Side-chain changes in a minibinder against a YdhG-like domain-containing protein

The target was a YdhG-like domain-containing protein from Pseudomonadota.

Target sequence: MRKTEDAVLALLEDIGSTHGHLLQVVQRVRQVVEECCGTVAESVKYGGILFSRVAPFCGVYAYTGHVSVEFGQGYLFDDPHGVLEGSGKFRRHIKLLTLADVQDKQLADYVRQALKH

Starting binder sequence: ETAMEEFRRRYAAILRRLRDEGDKAAALRLLRQLGRDVRISVGMSEAFYGAKAFLEEGDDAYDLDDFEDFLRQEQ

Computed backbone of the complex, before any changes:
Amino acid sequence: MRKTEDAVLALLEDIGSTHGHLLQVVQRVRQVVEECCGTVAESVKYGGILFSRVAPFCGVYAYTGHVSVEFGQGYLFDDPHGVLEGSGKFRRHIKLLTLADVQDKQLADYVRQALKH
Amino acid sequence: ETAMEEFRRRYAAILRRLRDEGDKAAALRLLRQLGRDVRISVGMSEAFYGAKAFLEEGDDAYDLDDFEDFLRQEQ
């Protein structure tokens, strides 16, 4: 179940009106997060969707040519698939260019790690 | 110069000054001016709104390397 703020729906409409193929990827990310988390809250922050249970655990952001899924504590993750990027002290992200990347880069595994921390 | 090129150039300069000088108020003024001069769109929004929230609220969940990563993601 998703507990979704109205601002998220507006953001999705904006993405869809200008970058429709990115919307497909964003929606798939939302589905994967819900499947891993169960009840999840969705809000807009930093121009993307922030996913929370008790506290925020990841977010999804549209860029011109890809979708970024970002983890505030990603430095703690095991990266067996070699897909985590980022040069900050704590934050890491996964770049998704296509729908296939969601599965090919094993997004669900990293969402499950985010939910453990 | 395109809007994205102007955004990237001015945003990078703001981050560099913030790193060199530490003056958050000056950086916020420059960032707000950038937002008035350039329409913030897909590819700019995380960088812009993330930095704005950080500078306005003092949130330390991010560091300057994170903001540089946001900018670098838009290539």
């Amino acid at each position: 179940m998703r507990k979704t703020e109205d601002a998220v729906l507006a953001l999705l409409e904006d993405i869809g009106s200008t970058h429709g193929h990115l919307l497909q990827v964003v929606q798939r990310v939302r589905q994967v997060v819900e499947e891993c988390c169960g009840t999840v809250a969705e809000s807009v922050k930093y121009g993307g969707i922030l996913f929370s249970r008790v506290a925020p655990f990841c977010g999804v952001y549209a860029y011109t040519g890809h979708v970024s899924v970002e983890f505030g504590q990603g430095y703690l993750f095991d990266d067996p698939h070699g897909v985590l990027e980022g040069s900050g002290k704590f934050r890491r992200h996964i770049k998704l260019l296509t729908l296939a990347d969601v599965q090919d880069k094993q997004l669900a595994d990293y969402v499950r790690q985010a939910l453990k921390h | 110069e395109t809007a994205m090129e102007e955004f990237r150039r001015r945003y990078a300069a703001i981050l560099r000054r913030l790193r060199d000088e530490g003056d958050k108020a000056a950086a916020l003024r420059l960032l707000r001016q950038l937002g008035r001069d350039v329409r913030i769109s897909v590819g700019m929004s995380e960088a812009f709104y993330g930095a704005k929230a950080f500078l306005e609220e003092g949130d330390d969940a991010y560091d300057l390397d994170d903001f540089e990563d946001f900018l670098r993601q838009e290539q």

All structures and binding outcomes described here were predicted by computation, and none was measured in an experiment.

1. With Val42→Leu/Tyr49→Thr/Gln73→Leu, predicted binding weakened sharply from that of the starting design. In the binder's third helix, Val42 had rested against target His19, Ala62 and Tyr63, and Tyr49 against target Tyr46. In its fourth helix, Gln73 had hydrogen-bonded to target His66 and Ser68. The variant could not be placed reliably on the target. Leucine cannot make glutamine's side-chain hydrogen bonds, and threonine offers less surface than tyrosine, but no single change could be blamed.

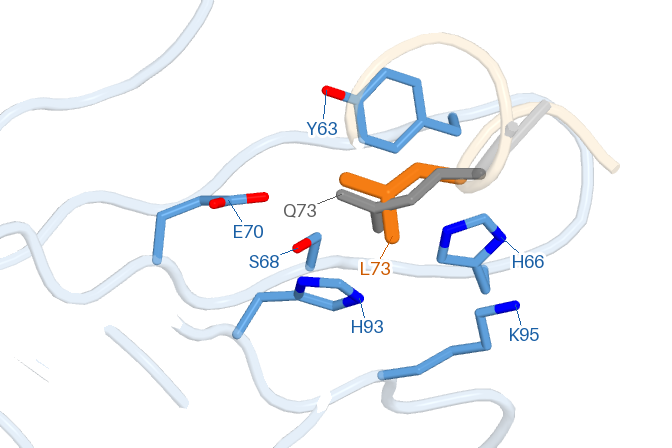
Gln73→Leu near target Tyr63, His66, Ser68 and His93, with the old side chain in gray, the new one in orange and target residues in blue. In every panel, a dashed line is a polar contact in that particular model; the text follows the consensus of the predictions, so the two can differ.

2. The Asp65→His/Asp69→Ile/Glu74→Gln variant was predicted to be much less able to bind than the starting design, which was retained. Binder Asp69, in the fourth helix, had hydrogen-bonded to the backbone and side chain of target Ser87, in a loop that binder Asp65 only grazed. Glu74, in the binder's tail, had bonded similarly to target Thr64. No dependable complex emerged, and the loss of polar bonding at position 69 was one plausible cause.

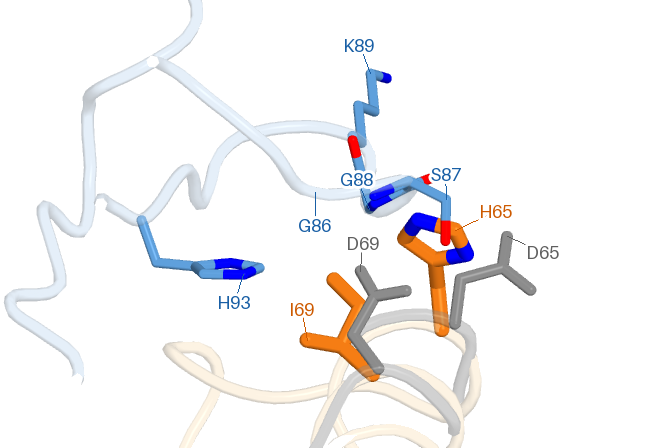
Asp69→Ile and Asp65→His beside target Gly86, Ser87, Gly88 and Lys89, with the variant laid onto the earlier design's pose.

3. For Gly50→Ala, the predicted outcome was a far tighter binder than the starting design. Glycine, in the third helix, had scarcely reached target Tyr46, whereas alanine's methyl group packed against it. The methyl probably filled a small gap beside the aromatic ring, and alanine's greater preference for helices may also have steadied this segment. The change was carried forward.

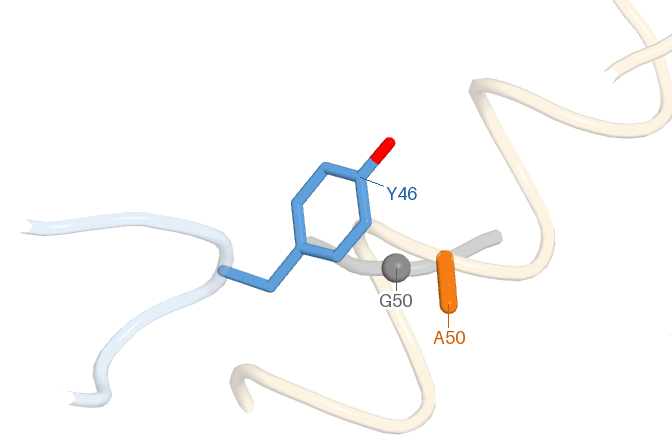
Gly50→Ala beside target Tyr46.

4. The modeled complex suggested that Asp66→Gln/Asp69→Gln/Gln73→Pro greatly loosened binding relative to the best design so far. Along the binder's fourth helix, Asp66 had lain against target Arg91, Asp69 had held target Ser87, and Gln73 had hydrogen-bonded to target His66, Ser68 and Glu70. The binder now sat differently, and none of the new residues kept a lasting contact. Proline may have disrupted the helix, although its effect could not be separated from the loss of the aspartates.

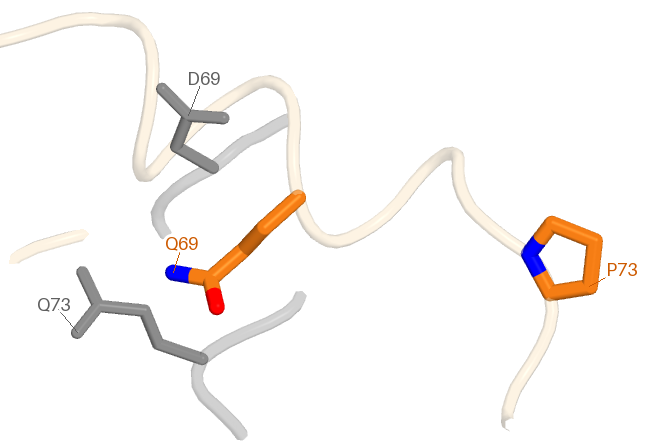
Gln73→Pro and Asp69→Gln, with the old binder laid onto the new pose and no target residue near enough to be drawn.

5. With Glu46→Asn/Tyr49→Lys/Arg72→Lys, computed binding fell far below that of the best design so far. Binder Glu46 had packed against target Tyr61, hydrogen-bonded to target Tyr63 and formed a salt bridge with target Arg91. Binder Tyr49 had leaned on target Tyr46, and binder Arg72 had bonded to target Ser87. The variant's placement was uncertain. Shortening and neutralizing residue 46 while exchanging a nearby ring for a charge may have undermined the third helix's hold.

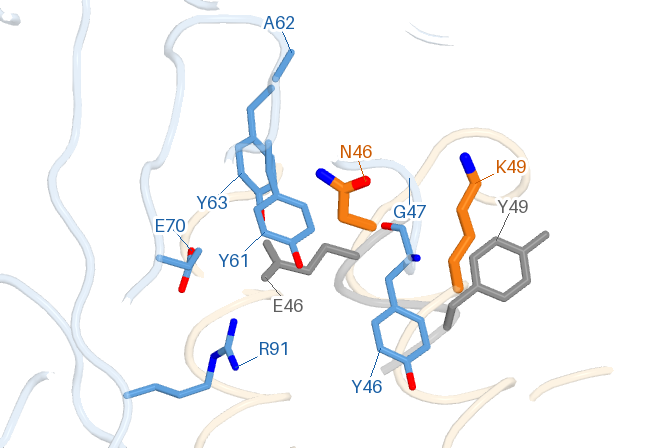
Glu46→Asn and Tyr49→Lys among target Tyr46, Tyr61, Tyr63, Glu70 and Arg91.

6. The Ala53→Gln/Asp65→Glu/Phe70→Arg variant was expected to bind much less well than the best design so far. Binder Gln53 added a hydrogen bond to the backbone of target Tyr46, and Glu65 reached target Ser87 and Gly88. Binder Arg70 gave up phenylalanine's contact with target Arg91 for a salt bridge to target Glu70 and hydrogen bonds to target Tyr61 and the Tyr46 backbone. However, the binder shifted, and its Glu46 lost both a backbone bond to target Tyr46 and packing against target Tyr61. The new contacts apparently did not repay that displacement.

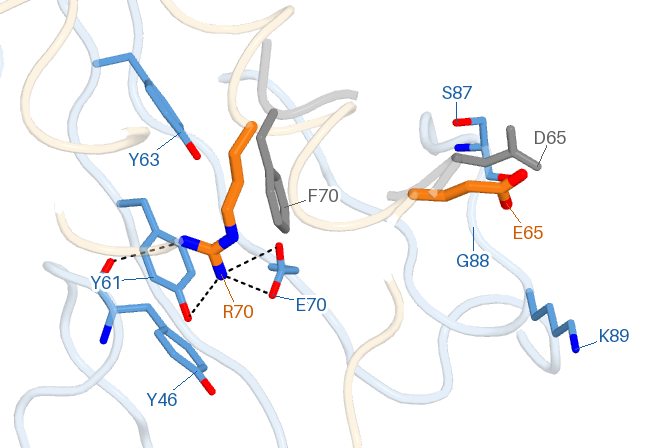
Phe70→Arg and Asp65→Glu with target Tyr46, Tyr61, Glu70, Ser87 and Gly88.

7. For Ala50→Gln/Ala53→Met/Tyr62→Phe, the prediction was a far looser binder than the best design so far. All the replaced residues had touched target Tyr46, and Tyr62, in the loop between the binder's third and fourth helices, had also hydrogen-bonded to target Arg91. No trustworthy arrangement was obtained. Long side chains may have crowded a space suited to alanine, and phenylalanine lacked the hydroxyl available for polar bonding.

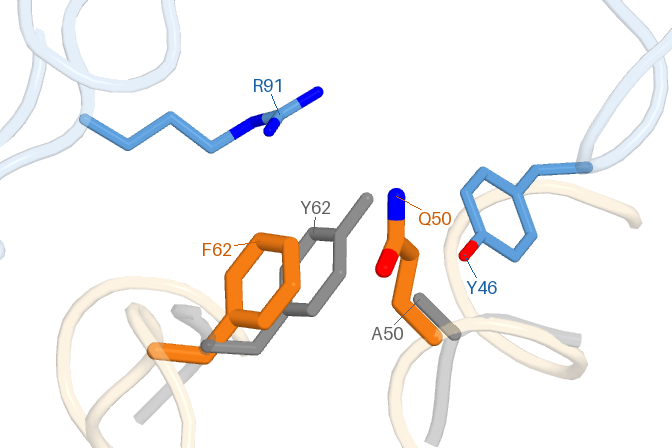
Tyr62→Phe and Ala50→Gln beside target Tyr46 and Arg91.

8. Modeling suggested that Phe70→Ile loosened binding compared with the best design so far. This fourth-helix position exchanged packing against target Arg91 for packing against target Tyr63, while binder Gln73 gained contact with target Lys95. A flat ring can lie favorably along arginine, and in this setting the new contacts seemed not to make up for its removal.

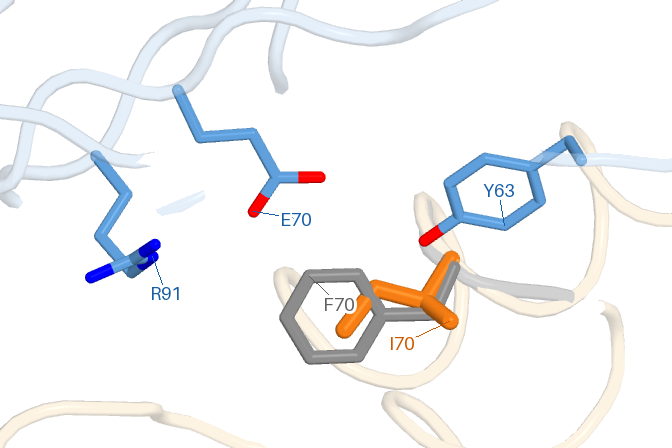
Phe70→Ile among target Tyr63, Glu70 and Arg91.

9. With Gly43→Tyr/Arg72→Tyr, modeled binding became much weaker than in the best design so far. Binder Gly43 had sat just at the edge of target His19, Ala62 and Tyr63, but its replacement only brushed target His66. Binder Tyr72 made a backbone hydrogen bond to target Ser87 and lay against target Gly88. The binder moved, drawing its Val42 away from target His19 and Ala62. A ring may have been too bulky for position 43, though that change was not tested alone.

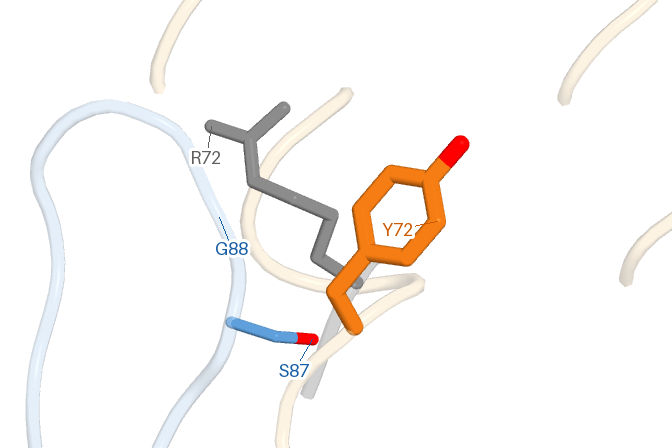
Arg72→Tyr beside target Ser87 and Gly88, with the old binder laid onto the new pose.

10. The Phe70→Ile/Gln73→Glu/Glu74→Val variant was predicted to be about as able to bind as the best design so far, and was not adopted. Binder Glu73 kept the hydrogen bonds to target His66 and Ser68 but brought a negative charge near target Glu70. Binder Val74 lost the bonds to target Thr64 and, like Ile70, only skimmed target Tyr63. Since Phe70→Ile alone had been unfavorable in round 8, the other changes together appeared to compensate, for reasons the contacts did not reveal.

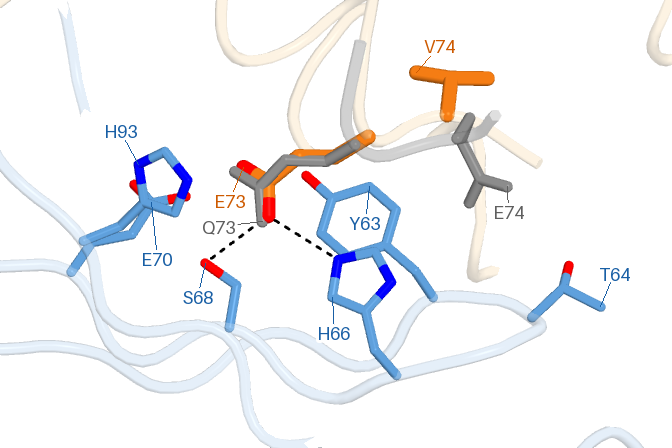
Gln73→Glu and Glu74→Val near target Tyr63, Thr64, His66, Ser68 and Glu70.

11. For Tyr62→Val, the computed result was far looser binding than in the best design so far. The binder's loop tyrosine had packed against target Tyr46 and Arg91 and hydrogen-bonded to the latter. With valine, the binder found no well-defined position. Because this change came alone, it showed the tyrosine's importance directly, and a short, branched side chain presumably could not span the same target residues.

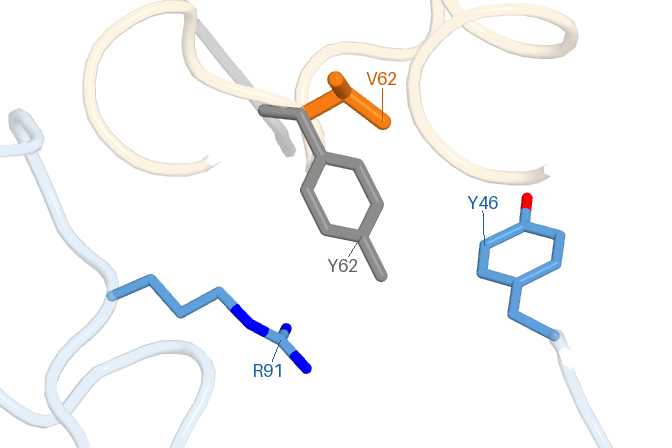
Tyr62→Val beside target Tyr46 and Arg91, with the variant laid onto the earlier design's pose.

12. The modeled complex suggested that Phe70→Ile/Glu74→Val tightened binding over the best design so far, and both changes were carried forward. Binder Val74 packed against target Tyr63 without glutamate's bonds to target Thr64, while Ile70 made only glancing contact. Binder Glu46 lost its salt bridge to target Arg91. Comparison with round 8 credited the gain to Val74, at least alongside Ile70, perhaps because a nonpolar group suited the tyrosine ring better than a charge did. Round 10 differed only by Gln73→Glu, which had evidently cancelled the benefit.

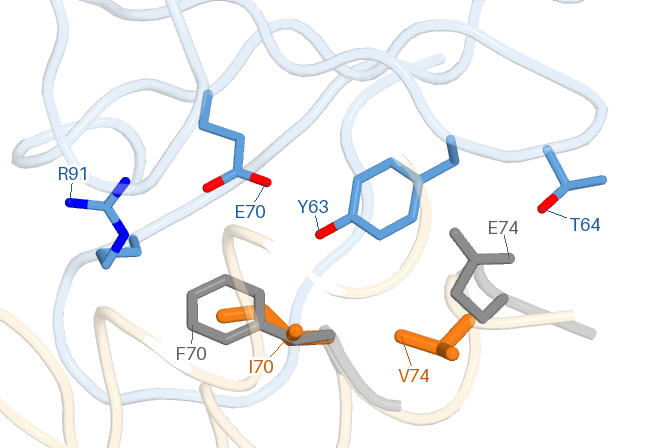
Glu74→Val and Phe70→Ile with target Tyr63, Thr64, Glu70 and Arg91.

13. With Val42→Ile/Glu46→His/Gln73→Ser, predicted binding improved, and this variant became the best design so far. Binder Ile42 touched target Ile15 and His19 as well as Ala62. Where binder Glu46 had faced the like charge of target Glu70, His46 hydrogen-bonded to that residue and to the backbone of target Tyr46, and nestled against target Tyr61 and Tyr63. Binder Ser73 retained only contact with target Tyr63. Replacing repulsion with a hydrogen bond offered a reasonable explanation, but the round did not isolate it.

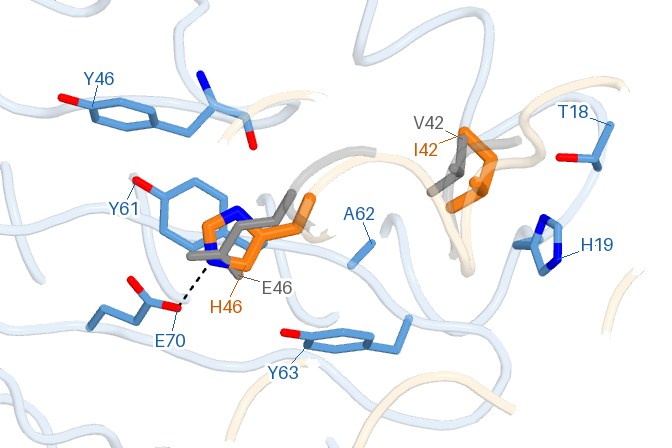
Glu46→His and Val42→Ile among target His19, Tyr46, Tyr61, Ala62, Tyr63 and Glu70.

14. The Ile42→Val/Ser73→Glu/Gln75→Arg variant was expected to bind about as well as the best design so far, which stayed in place. Binder Val42 reached the same target residues as isoleucine, and Arg75 preserved a backbone hydrogen bond to target Thr64. Binder Glu73 bonded to target Tyr63, His66 and Ser68 but again lay near target Glu70. As in round 10, repulsion may have offset the value of its hydrogen bonds.

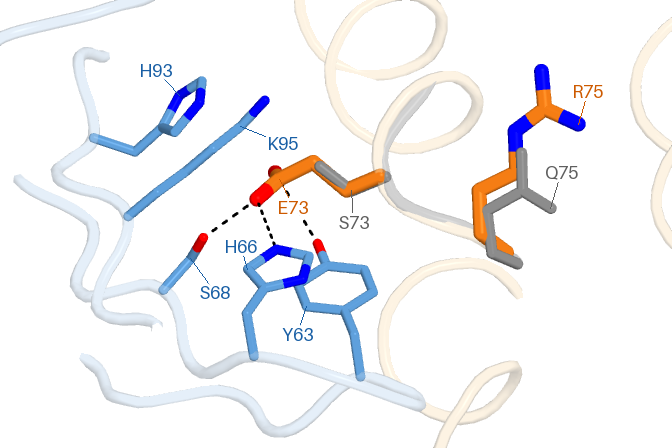
Ser73→Glu and Gln75→Arg near target Tyr63, His66, Ser68 and Lys95.

15. For Ala61→Val/Tyr62→Arg/Asp69→Leu, the predicted outcome was a much looser binder than the best design so far. Binder Val61 gained packing against target Phe90 and Arg91. Binder Arg62 replaced tyrosine's hydrogen bond to target Glu70 with a salt bridge, but put a positive charge beside target Arg91. Binder Leu69 remained against target Gly86 and Ser87 without aspartate's hydrogen bonds. Either the repulsion or the lost bonds could have contributed, in keeping with earlier setbacks involving binder positions 62 and 69.

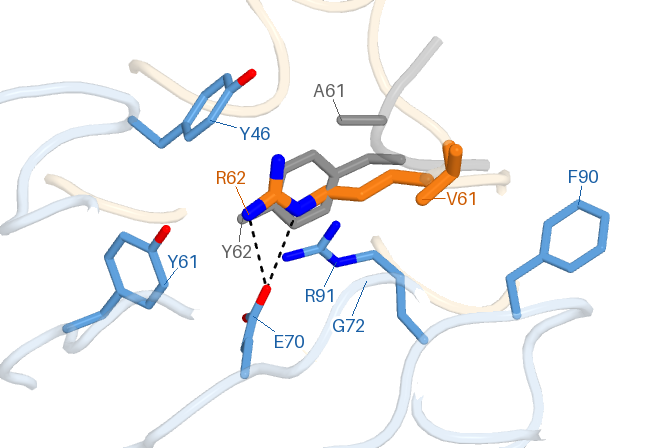
Tyr62→Arg and Ala61→Val among target Tyr46, Glu70, Phe90 and Arg91.

16. The model indicated that Ile70→Arg loosened binding relative to the best design so far. The binder traded packing against target Tyr63 for a salt bridge with target Glu70, at the price of approaching the positive charge of target Arg91. Salt bridges rearranged elsewhere, and binder Asp59 and Tyr62 both lost their packing against target Tyr46. With an acid and a base so close together on the target, attracting one probably meant repelling the other.

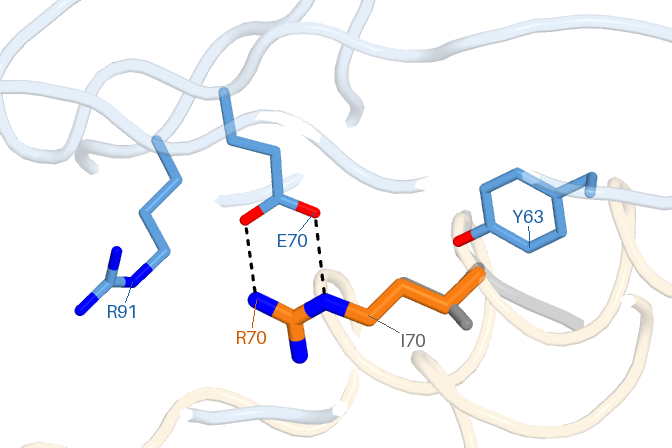
Ile70→Arg among target Tyr63, Glu70 and Arg91.

17. With Arg72→His, predicted binding held roughly steady, and the best design so far was retained. By this stage the arginine, in the binder's fourth helix, only grazed target Ser87, and histidine made no persistent contact. The position appeared to contribute little to this version of the interface.

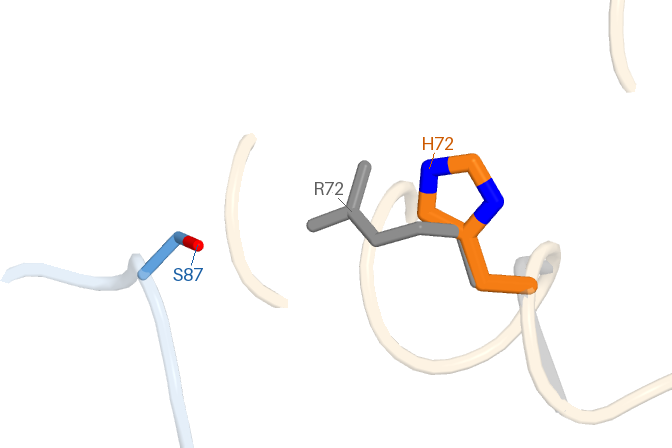
Arg72→His beside target Ser87.

18. The Ser45→Gln/Tyr49→His/Gln75→Val variant was computed to be about as able to bind as the best design so far, and was not carried forward. Binder Gln45 settled against target Gly47, His49 preserved tyrosine's contacts with target Tyr46 and Gly47, and Val75 kept the backbone bond to target Thor64. Another ring thus seemed adequate at position 49, while a main-chain bond at position 75 presumably asked little of the side chain.

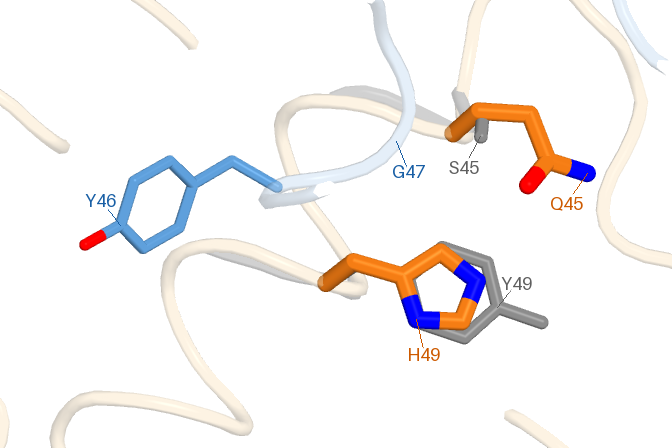
Tyr49→His and Ser45→Gln beside target Tyr46 and Gly47.

19. For His46→Phe/Ser73→Met, the prediction was a looser binder than the best design so far. Binder Phe46 still lay against target Tyr61 and Glu70 but could not hydrogen-bond to the carboxylate. Binder Met73 spread across target Tyr63, His66, Ser68, His93 and Lys95, while binder Asp59 lost its salt bridge to target Lys45 and its hydrogen bond to target Tyr46. Covering polar groups without bonding to them may have been costly at either changed position.

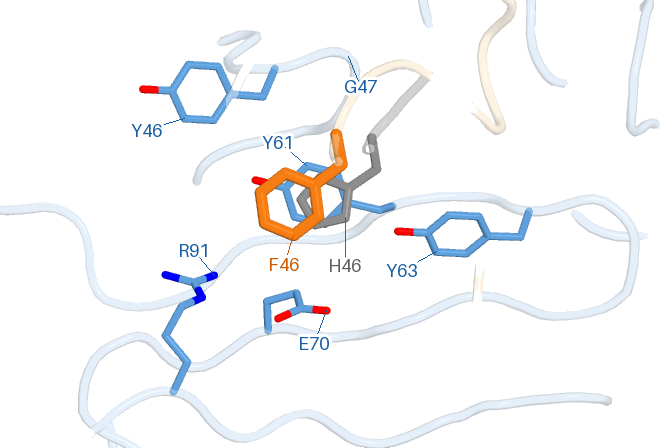
His46→Phe among target Tyr46, Tyr61, Tyr63, Glu70 and Arg91.

The best design overall came from round 13 and was predicted to bind far better than the starting design. It carried Val42→Ile/Glu46→His/Gly50→Ala/Phe70→Ile/Gln73→Ser/Glu74→Val.

Final binder sequence: ETAMEEFRRRYAAILRRLRDEGDKAAALRLLRQLGRDVRISIGMSHAFYAAKAFLEEGDDAYDLDDFEDILRSVQ

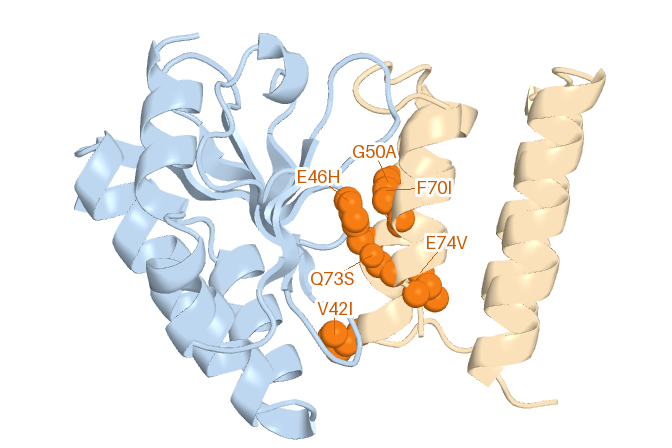
The whole final complex, with the target in pale blue, the binder in pale orange and the side chains that differ from the start as orange spheres.

The predictions favored a binder that closely surrounded target Tyr46, using alanines at positions 50 and 53, a ring at 49, and Asp59 and Tyr62 from the loop. Single changes gave the clearest support to Ala50 and Tyr62. At binder position 46 they favored histidine, a polar ring able to lie against target Tyr61 and Tyr63 while bonding to target Glu70. Isoleucine or valine at 42 suited the patch formed by target Ile15, His19 and Ala62. Valine at 74 suited target Tyr63, and isoleucine at 70 was favored only in its company. Aspartate at 69, bonded to target Ser87, appeared worth keeping, although it was never changed alone. Binder positions 45, 72 and 75 were more permissive, and a small serine sufficed at 73.

The predictions disfavored replacing binder Tyr62 or placing arginine near the target's Glu70 and Arg91 pair. On the weaker evidence of combined changes, they also disfavored bulky side chains at binder positions 43, 50 and 53, proline in the fourth helix, and nonpolar replacements for the hydrogen-bonding side chains at 46 and 69.